# Nanobody Substitutions Against a Tail Fiber Protein

The target is a tail fiber protein: MAYTKTNWEDAPSTATPLCAENLNKIENGIYENSIDLALADSNINTLTERITAINTALSAKADKTELEDEITDIDETVTMKINLKADKDSVDNAVAQLSKQIADNKSSADESISTLSQTVTDNKTATDKSLAAKYDSSNFESGTGTLAPAQEIYAGCKGSFVYSKNGNIVTVSVNITALLSHKKYIQMSGLPYAAKNESRLSSFVVYSTANKLINIRLDGSWIYVSSTDIFAEDEKINFIITYIIR

The starting nanobody, numbered sequentially along its chain: QVQLQESGGGLVAAGGSLRLSCAASGNTDGIEEMGWYRQAPGKERELVASILNDGTTYYADSVKGRFTISRDNAKNTVYLAMASLKPEDTAVYYCAAEKFYDDDGDGFPDKADYYWGQGTQVTVSS

Structure prediction before any mutation:
């Protein structure tokens, strides 16, 4: 409520008496002003707190410069990711092209192998047919085999052979692929036919792959290999011999 | 015709040494090569070392630098000095001899006979 000011008048006027009613009006005005001032002070404090909260909230908001910097950082990050994606796509395309080249090369190689396999088969067929036309079929035999150490002391030596037989005549092609570098003599077994009656007919000298003279003797199904010196590492012996069986 | 007698086997600690002997007796003329083979349980017999009459020696890779083979031709005896023994060297050790015949005198053996000893146990404890 607004206080209405009393314009006090001195005697002889009776318009404004010094009485309880007029004094209490002043007292009530003072009381109301005191209440209004307390309320005003309370409102000022509330407004002050609200202003502080607004300033805090405003300071927490990003300014225009900070937002522009973040947008720039995002744009740079996005550009780097786009560039990395493009590099990956380039690598993926190169891998796809290489994969296709590998597949094409394999297909070409497979075709070449198939053609070669057919050529080998055709050549074998033609050779077998030519050989059959040259053989008297009642007397011919051919085969292959392996040579084995004749005794445990010769373990580690290896060899193979192919042979043909025409009547009493045998031709054998022998490959001795492993000798013993601690020995100068080995025995191997597994030949298909015994040479009859003469070890001298079956004894001869060949050059090894080490350019050494090697004495070979055939006796029964056995091969006897001797040298004047120990066999060299990786020394091999290849020979063809024809002998008579009875 | 040739008898081979091994000796010198036994039990030895790792890093220890043994000396094997193999004496050949009987008709020993023509023995060109003598050597030592070994057979560990569950394994094939393998060459360890050999020696020719001319003194040429051979060693398996697993024993090079640790074992030494030697021969006393006057006694027809071959020795295997084993040093720096390992548990992996545990085996029965066999002496072997190869005897050559050269009936033509051309330096090429015409045939050979071979002989094995009874074996001697070598055990290397870890």
């Amino acid at each position: 409520m607004a206080y209405t000011k009393t314009n006090w008048e001195d005697a002889p006027s009776t318009a404004t008496p010094l009485c309880a009613e007029n004094l209490n009006k002043i007292e009530n005005g003072i009381y109301e002003n005191s209440i209004d001032l307390a309320l005003a002070d309370s409102n000022i404090n509330t407004l002050t707190e609200r202003i502080t909260a607004i300033n805090t909230a405003l300071s927490a908001k990003a300014d225009k410069t900070e937002l522009e910097d973040e947008i720039t950082d995002i744009d740079e990050t996005v550009t780097m990711k786009i560039n990395l994606k493009a590099d990956k796509d380039s690598v993926d395309n190169a891998v796809a092209q290489l994969s296709k080249q590998i597949a094409d090369n394999k297909s070409s190689a497979d075709e070449s192998i198939s053609t070669l396999s057919q050529t080998v088969t055709d050549n074998k067929t033609a050779t077998d047919k030519s050989l059959a036309a040259k053989y008297d079929s009642s007397n011919f035999e051919s085969g292959t085999g392996t040579l084995a150490p004749a005794q445990e002391i010769y373990a580690g030596c290896k060899g193979s052979f192919v042979y043909s037989k025409n009547g009493n005549i045998v031709t054998v092609s022998v490959n001795i692929t492993a000798l013993l570098s601690h020995k100068k003599y080995i025995q191997m077994s597994g030949l298909p036919y015994a040479a009859k009656n003469e070890s001298r007919l079956s004894s001869f000298v060949v050059y090894s792959t080490a350019n050494k003279l090697i004495n070979i003797r055939l006796d029964g199904s056995w091969i006897y290999v001797s040298s004047t010196d120990i066999f060299a590492e990786d020394e091999k012996i290849n020979f063809i011999i024809t002998y008579i069986i009875r | 015709q040739v008898q081979l007698q091994e000796s010198g086997g036994g039990l030895v600690a790792a890093g220890g040494s043994l000396r094997l002997s193999c004496a050949a007796s009987g008709n020993t003329d023509g023995i060109e090569e003598m050597g030592w083979y070994r057979q560990a349980p569950g394994k094939e017999r393998e060459l360890v070392a050999s020696i020719l009459n001319d003194g040429t020696t051979y060693y398996a890779d697993s024993v090079k630098g640790r074992f030494t083979i030697s021969r006393d031709n006057a006694k027809n005896t071959v020795y295997l000095a084993m040093a720096s023994l390992k548990p992996e060297d545990t085996a029965v050790y066999y002496c072997a001899a190869e005897k050559f015949y050269d009936d033509d005198g051309d330096g090429f053996p015409d045939k050979a006979d071979y002989y094995w000893g009874q074996g001697t146990q070598v055990t290397v404890s870890s």

All structures and changes in binding described here are computed predictions, not measurements.

## CDR1 and the middle of CDR3

How is binding affected by E32D in the nanobody's CDR1? It isn't, really, according to the prediction. Glutamate packs against the target's K184 and forms a salt bridge with it. The shorter aspartate gives up the packing but keeps the bridge, which may be enough. The starting design remains the running best.

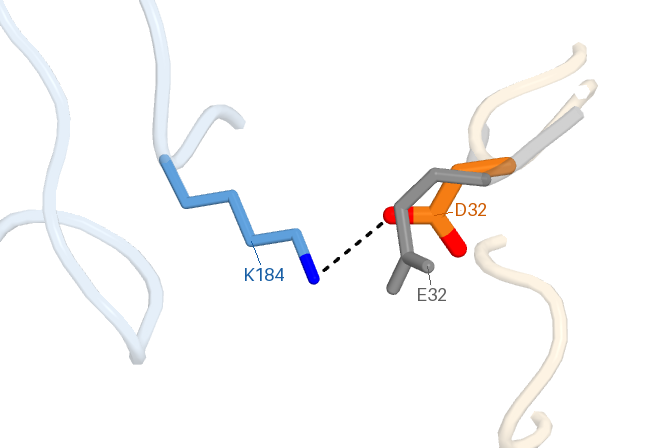
E32D beside the target's K184, with the old side chain gray, the new one orange and target residues blue. In every panel, a dashed line is a polar contact in that particular model; the text counts only contacts that most of the models share.

Is it true that D104S, D106T and K111Y, all in CDR3, would together favor binding? True, as modelled. Position 104 goes from no steady contact to grazing the target's L201, while 106 makes no steady contact either way. Lysine 111 only brushes the target's Y185 and R217, whereas tyrosine packs against R200. Removing a positive charge near arginines may help, but no single substitution can be credited. This mutant becomes the running best.

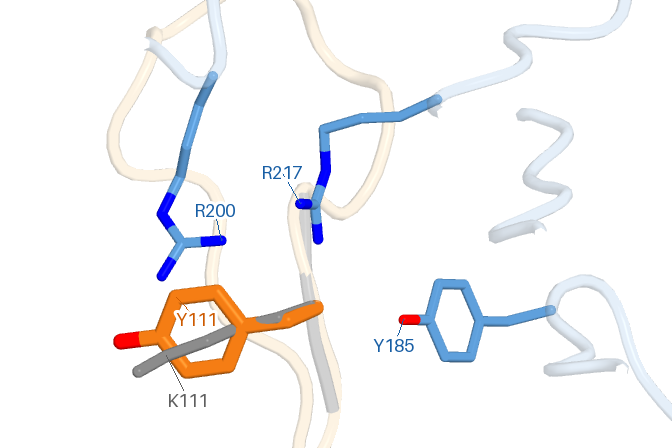
K111Y with the target's Y185, R200 and R217.

What does S104Y do to the interaction? Nothing notable is predicted. Tyrosine packs against the target's L201, which serine only grazes. However, the binder's F108 loses contact with the target's I214, and its P109 loses a backbone hydrogen bond to S226, perhaps offsetting the gain. S104 stays.

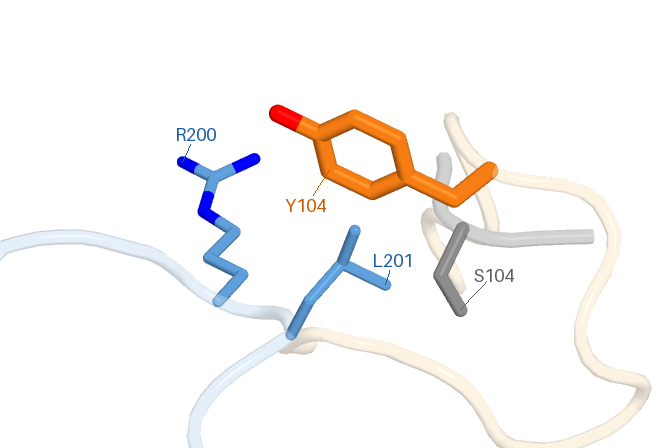
S104Y with the target's R200 and L201.

## CDR2 and the ends of CDR3

If we make L52I, E98N and S104G, do we lose affinity? Yes, predicted affinity falls sharply. In the running best, L52 in CDR2 rests on the target's I230 and S104 grazes L201. E98 in CDR3 packs against and hydrogen-bonds to the target's Y154, and forms a salt bridge with K183. The mutant cannot be placed reliably, so there are no new contacts to compare, and it is dropped.

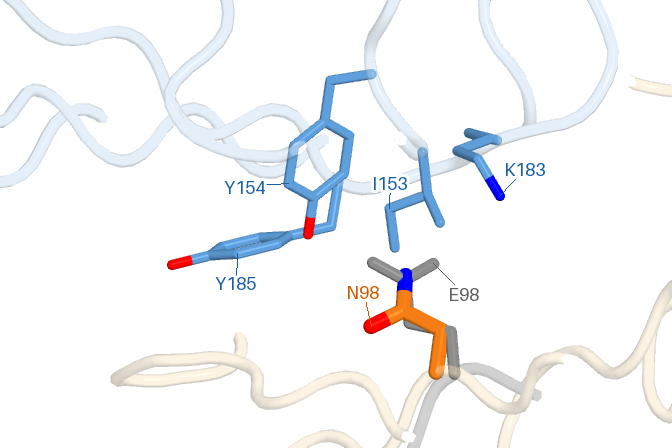
E98N with the target's I153, Y154, K183 and Y185.

Is the CDR3 combination E98V, D110Q and Y114E positive, negative or null for affinity? Strongly negative, by prediction. Valine 98 packs on the target's I153 but forfeits the bonds to Y154 and K183. Glutamine 110 keeps aspartate's backbone hydrogen bond to the target's R217. Position 114 retains packing on Q151 but loses its hydrogen bond there and its contact with I153. The blame cannot yet be divided, and none is kept.

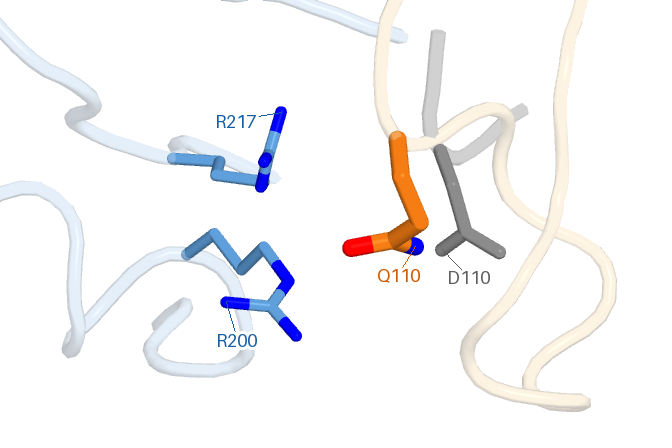
D110Q with the target's R200 and R217.

How is binding affected by E98S alone? Very negatively in the model, which finds no trustworthy pose. Serine is uncharged and probably too short to replace glutamate's links to the target's Y154 and K183. Changing E98 could therefore account for both preceding losses. Glutamate stays.

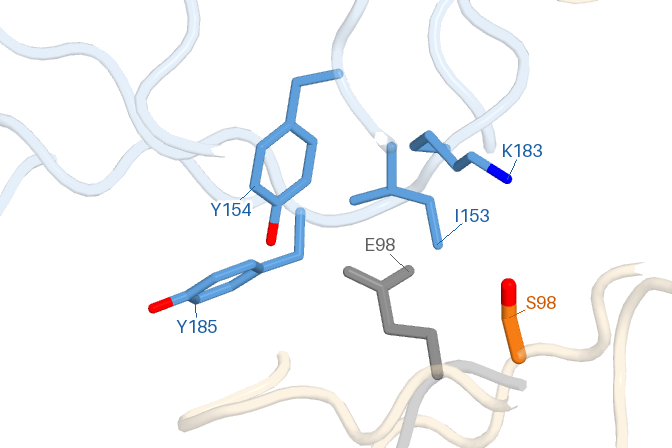
E98S with the target's I153, Y154, K183 and Y185.

Is it true that L52N would favor binding relative to the running best? False; predicted binding is about the same. Leucine packs on the target's I230, while the polar asparagine only brushes I230 and H182. This hydrophobic contact seems to contribute little. L52 is retained.

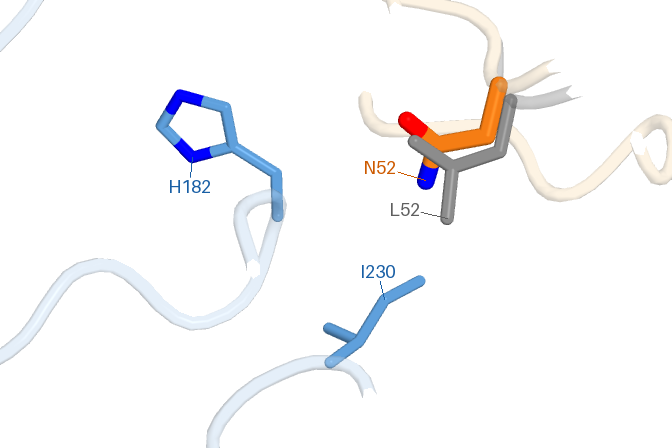
L52N with the target's H182 and I230.

What does Y114E alone do to the interaction? It is predicted to tighten it. Tyrosine hydrogen-bonds to the target's Q151 and packs on Q151 and I153. Glutamate lies along Q151, E152 and I153, bonding to Q151 through its own backbone and to the backbone of the other two. A carboxylate readily accepts hydrogen bonds from backbone amides, which may explain why it suits a loop that already carries an acid.

Elsewhere, the binder's D54 replaces E32 as the salt-bridge partner of the target's K184, and its A112 gains a backbone bond to Q151. This is the new running best, suggesting that Y114E was not the problem in the earlier triple mutant.

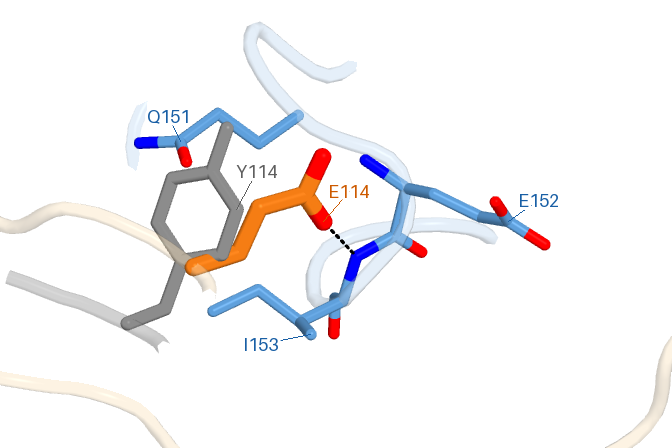
Y114E with the target's Q151, E152 and I153.

## CDR3 along the target's strands

If we make E98A and F100L, do we lose affinity? Yes, the computed loss is large. Leucine 100 packs on the target's Y185, as phenylalanine does. Alanine 98 also touches Y185 but abandons I153, Y154 and K183. Given the E98S result, losing glutamate is the likelier cause, though F100L is not tested alone. Both are discarded.

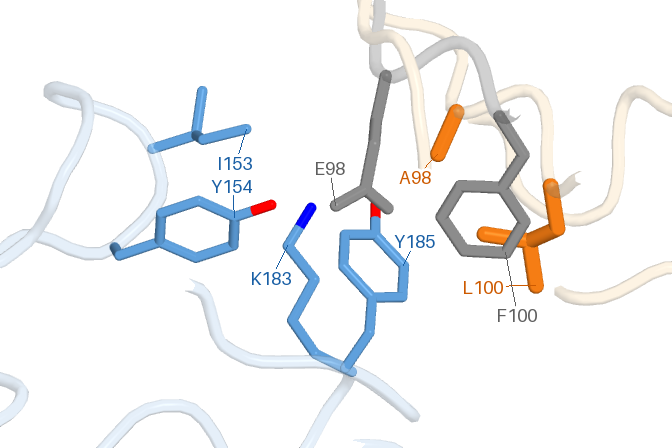
E98A and F100L with the target's I153, Y154, K183 and Y185.

Is Y111V positive, negative or null for affinity? Most likely negative, with a large predicted drop. In the running best, the binder's Y111 now packs against the target's Y224. Valine merely skims Y185, R200 and R217, and the binder's A112 loses its backbone bond to the target's Q187. A short, branched side chain apparently cannot fill the ring's place. Y111 stays.

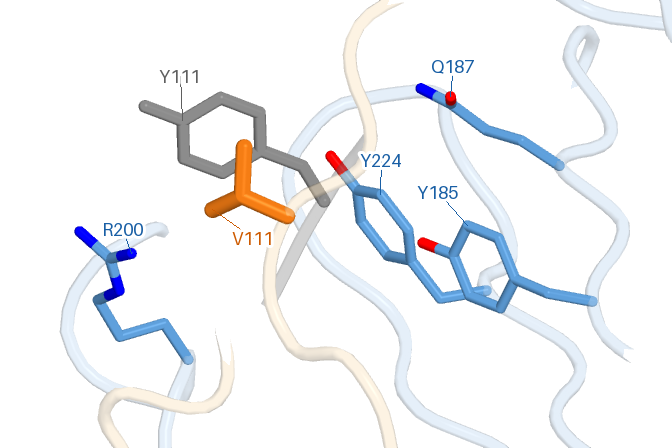
Y111V with the target's Y185, Q187, R200 and Y224.

How is binding affected by E98I with A112W? Very negatively, the model predicts. Tryptophan 112 spreads across the target's Y185 to Q187 and Y224 to S226 and hydrogen-bonds to Y154, but alanine's backbone bonds to Q151 and Q187 disappear. Isoleucine 98 packs on the target's I153 and Y185 without glutamate's polar links. The added packing does not rescue this mutant, although tryptophan's own effect is unknown. Neither is kept.

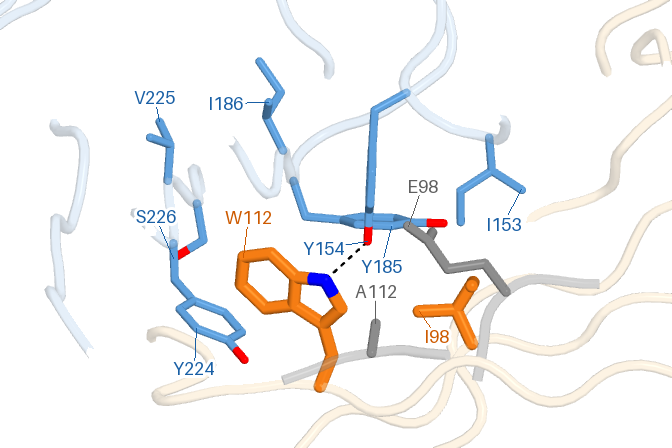
A112W and E98I with the target's I153, Y154, Y185, I186, Y224, V225 and S226.

Is it true that F100Q with D110P would favor binding? True, by prediction. Glutamine 100 keeps only a light touch on the target's Y185, where phenylalanine packs. Position 110 trades its backbone bond to R217 for a backbone bond and packing with Y185. The binder's neighboring P109 picks up the R217 bond and gains packing on the target's N215 and I216. Consecutive prolines may stiffen CDR3 in a shape that suits these strands, though neither substitution is isolated. Both enter the running best.

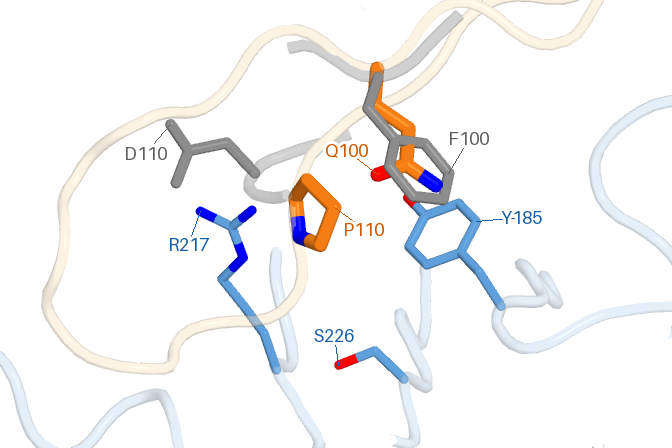
D110P and F100Q with the target's Y185, R217 and S226.

What does G107H in CDR3 do to the interaction? Nothing notable; it is expected to hold. Glycine has no steady contact, whereas histidine packs on the target's R217. The binder's Y111 loses its hydrogen bond to that arginine, so the two changes may cancel. G107 stays.

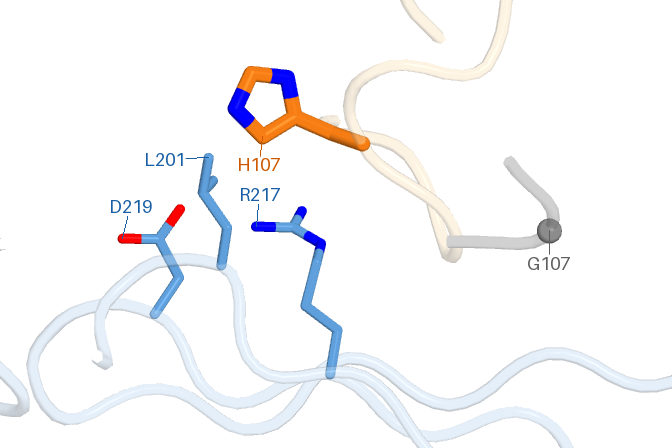
G107H with the target's L201, R217 and D219, the old binder overlaid on the new pose.

If we make Y111H, do we lose affinity? No, predicted affinity is kept. Tyrosine now hydrogen-bonds to the target's R217 and D219 and packs on both and on Y224. Histidine instead packs on W222 and Y224 and hydrogen-bonds to Y224. Unlike valine, it preserves an aromatic ring against Y224, which plausibly explains the tolerance. With no clear gain, Y111 stays.

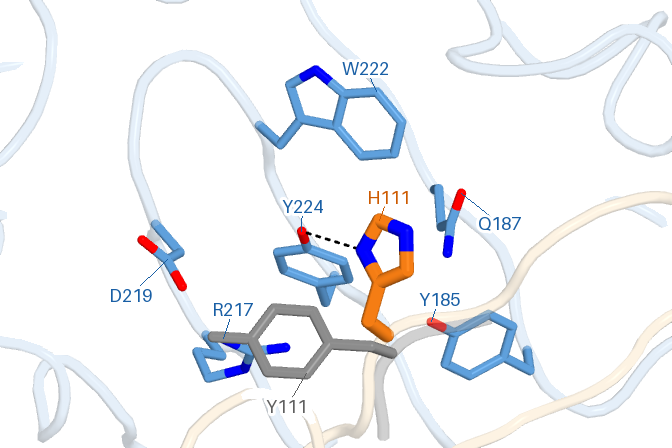
Y111H with the target's Y185, Q187, R217, D219, W222 and Y224.

## The whole interface

The best design carries F100Q, D104S, D106T, D110P, K111Y and Y114E. It is predicted to bind far better than the start, with a confidently modelled interface.

Its sequence is: QVQLQESGGGLVAAGGSLRLSCAASGNTDGIEEMGWYRQAPGKERELVASILNDGTTYYADSVKGRFTISRDNAKNTVYLAMASLKPEDTAVYYCAAEKQYDDSGTGFPPYADEYWGQGTQVTVSS

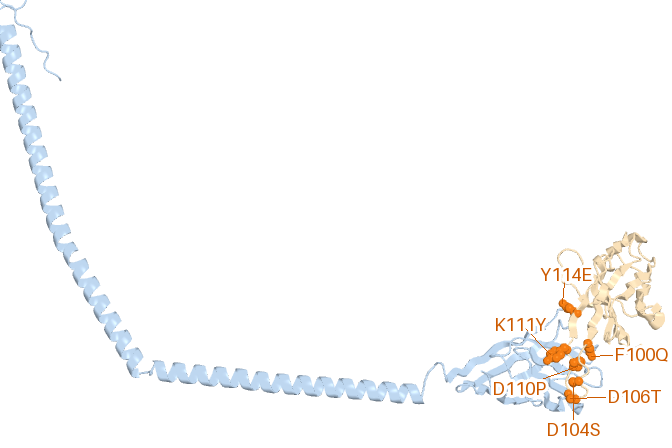
The final complex, with the target pale blue, the binder pale orange and side chains that differ from the start as orange spheres.

The predictions favor a binder whose CDR3 carries the interface. They want glutamate at 98 for the target's Y154 and K183, glutamate at 114 for the backbone of the Q151 to I153 loop, and a polar aromatic ring at 111 against Y224. Prolines at 109 and 110, with alanine at 112, supply backbone bonds to the target's R217, Y185, Q187 and Q151, though their side chains are not tested singly.

Binder positions 32, 52, 104 and 107 tolerate the single substitutions tried, without predicted benefit. Avoid replacing E98 with an uncharged residue, shrinking 111 to valine, or adding bulk at the expense of existing hydrogen bonds.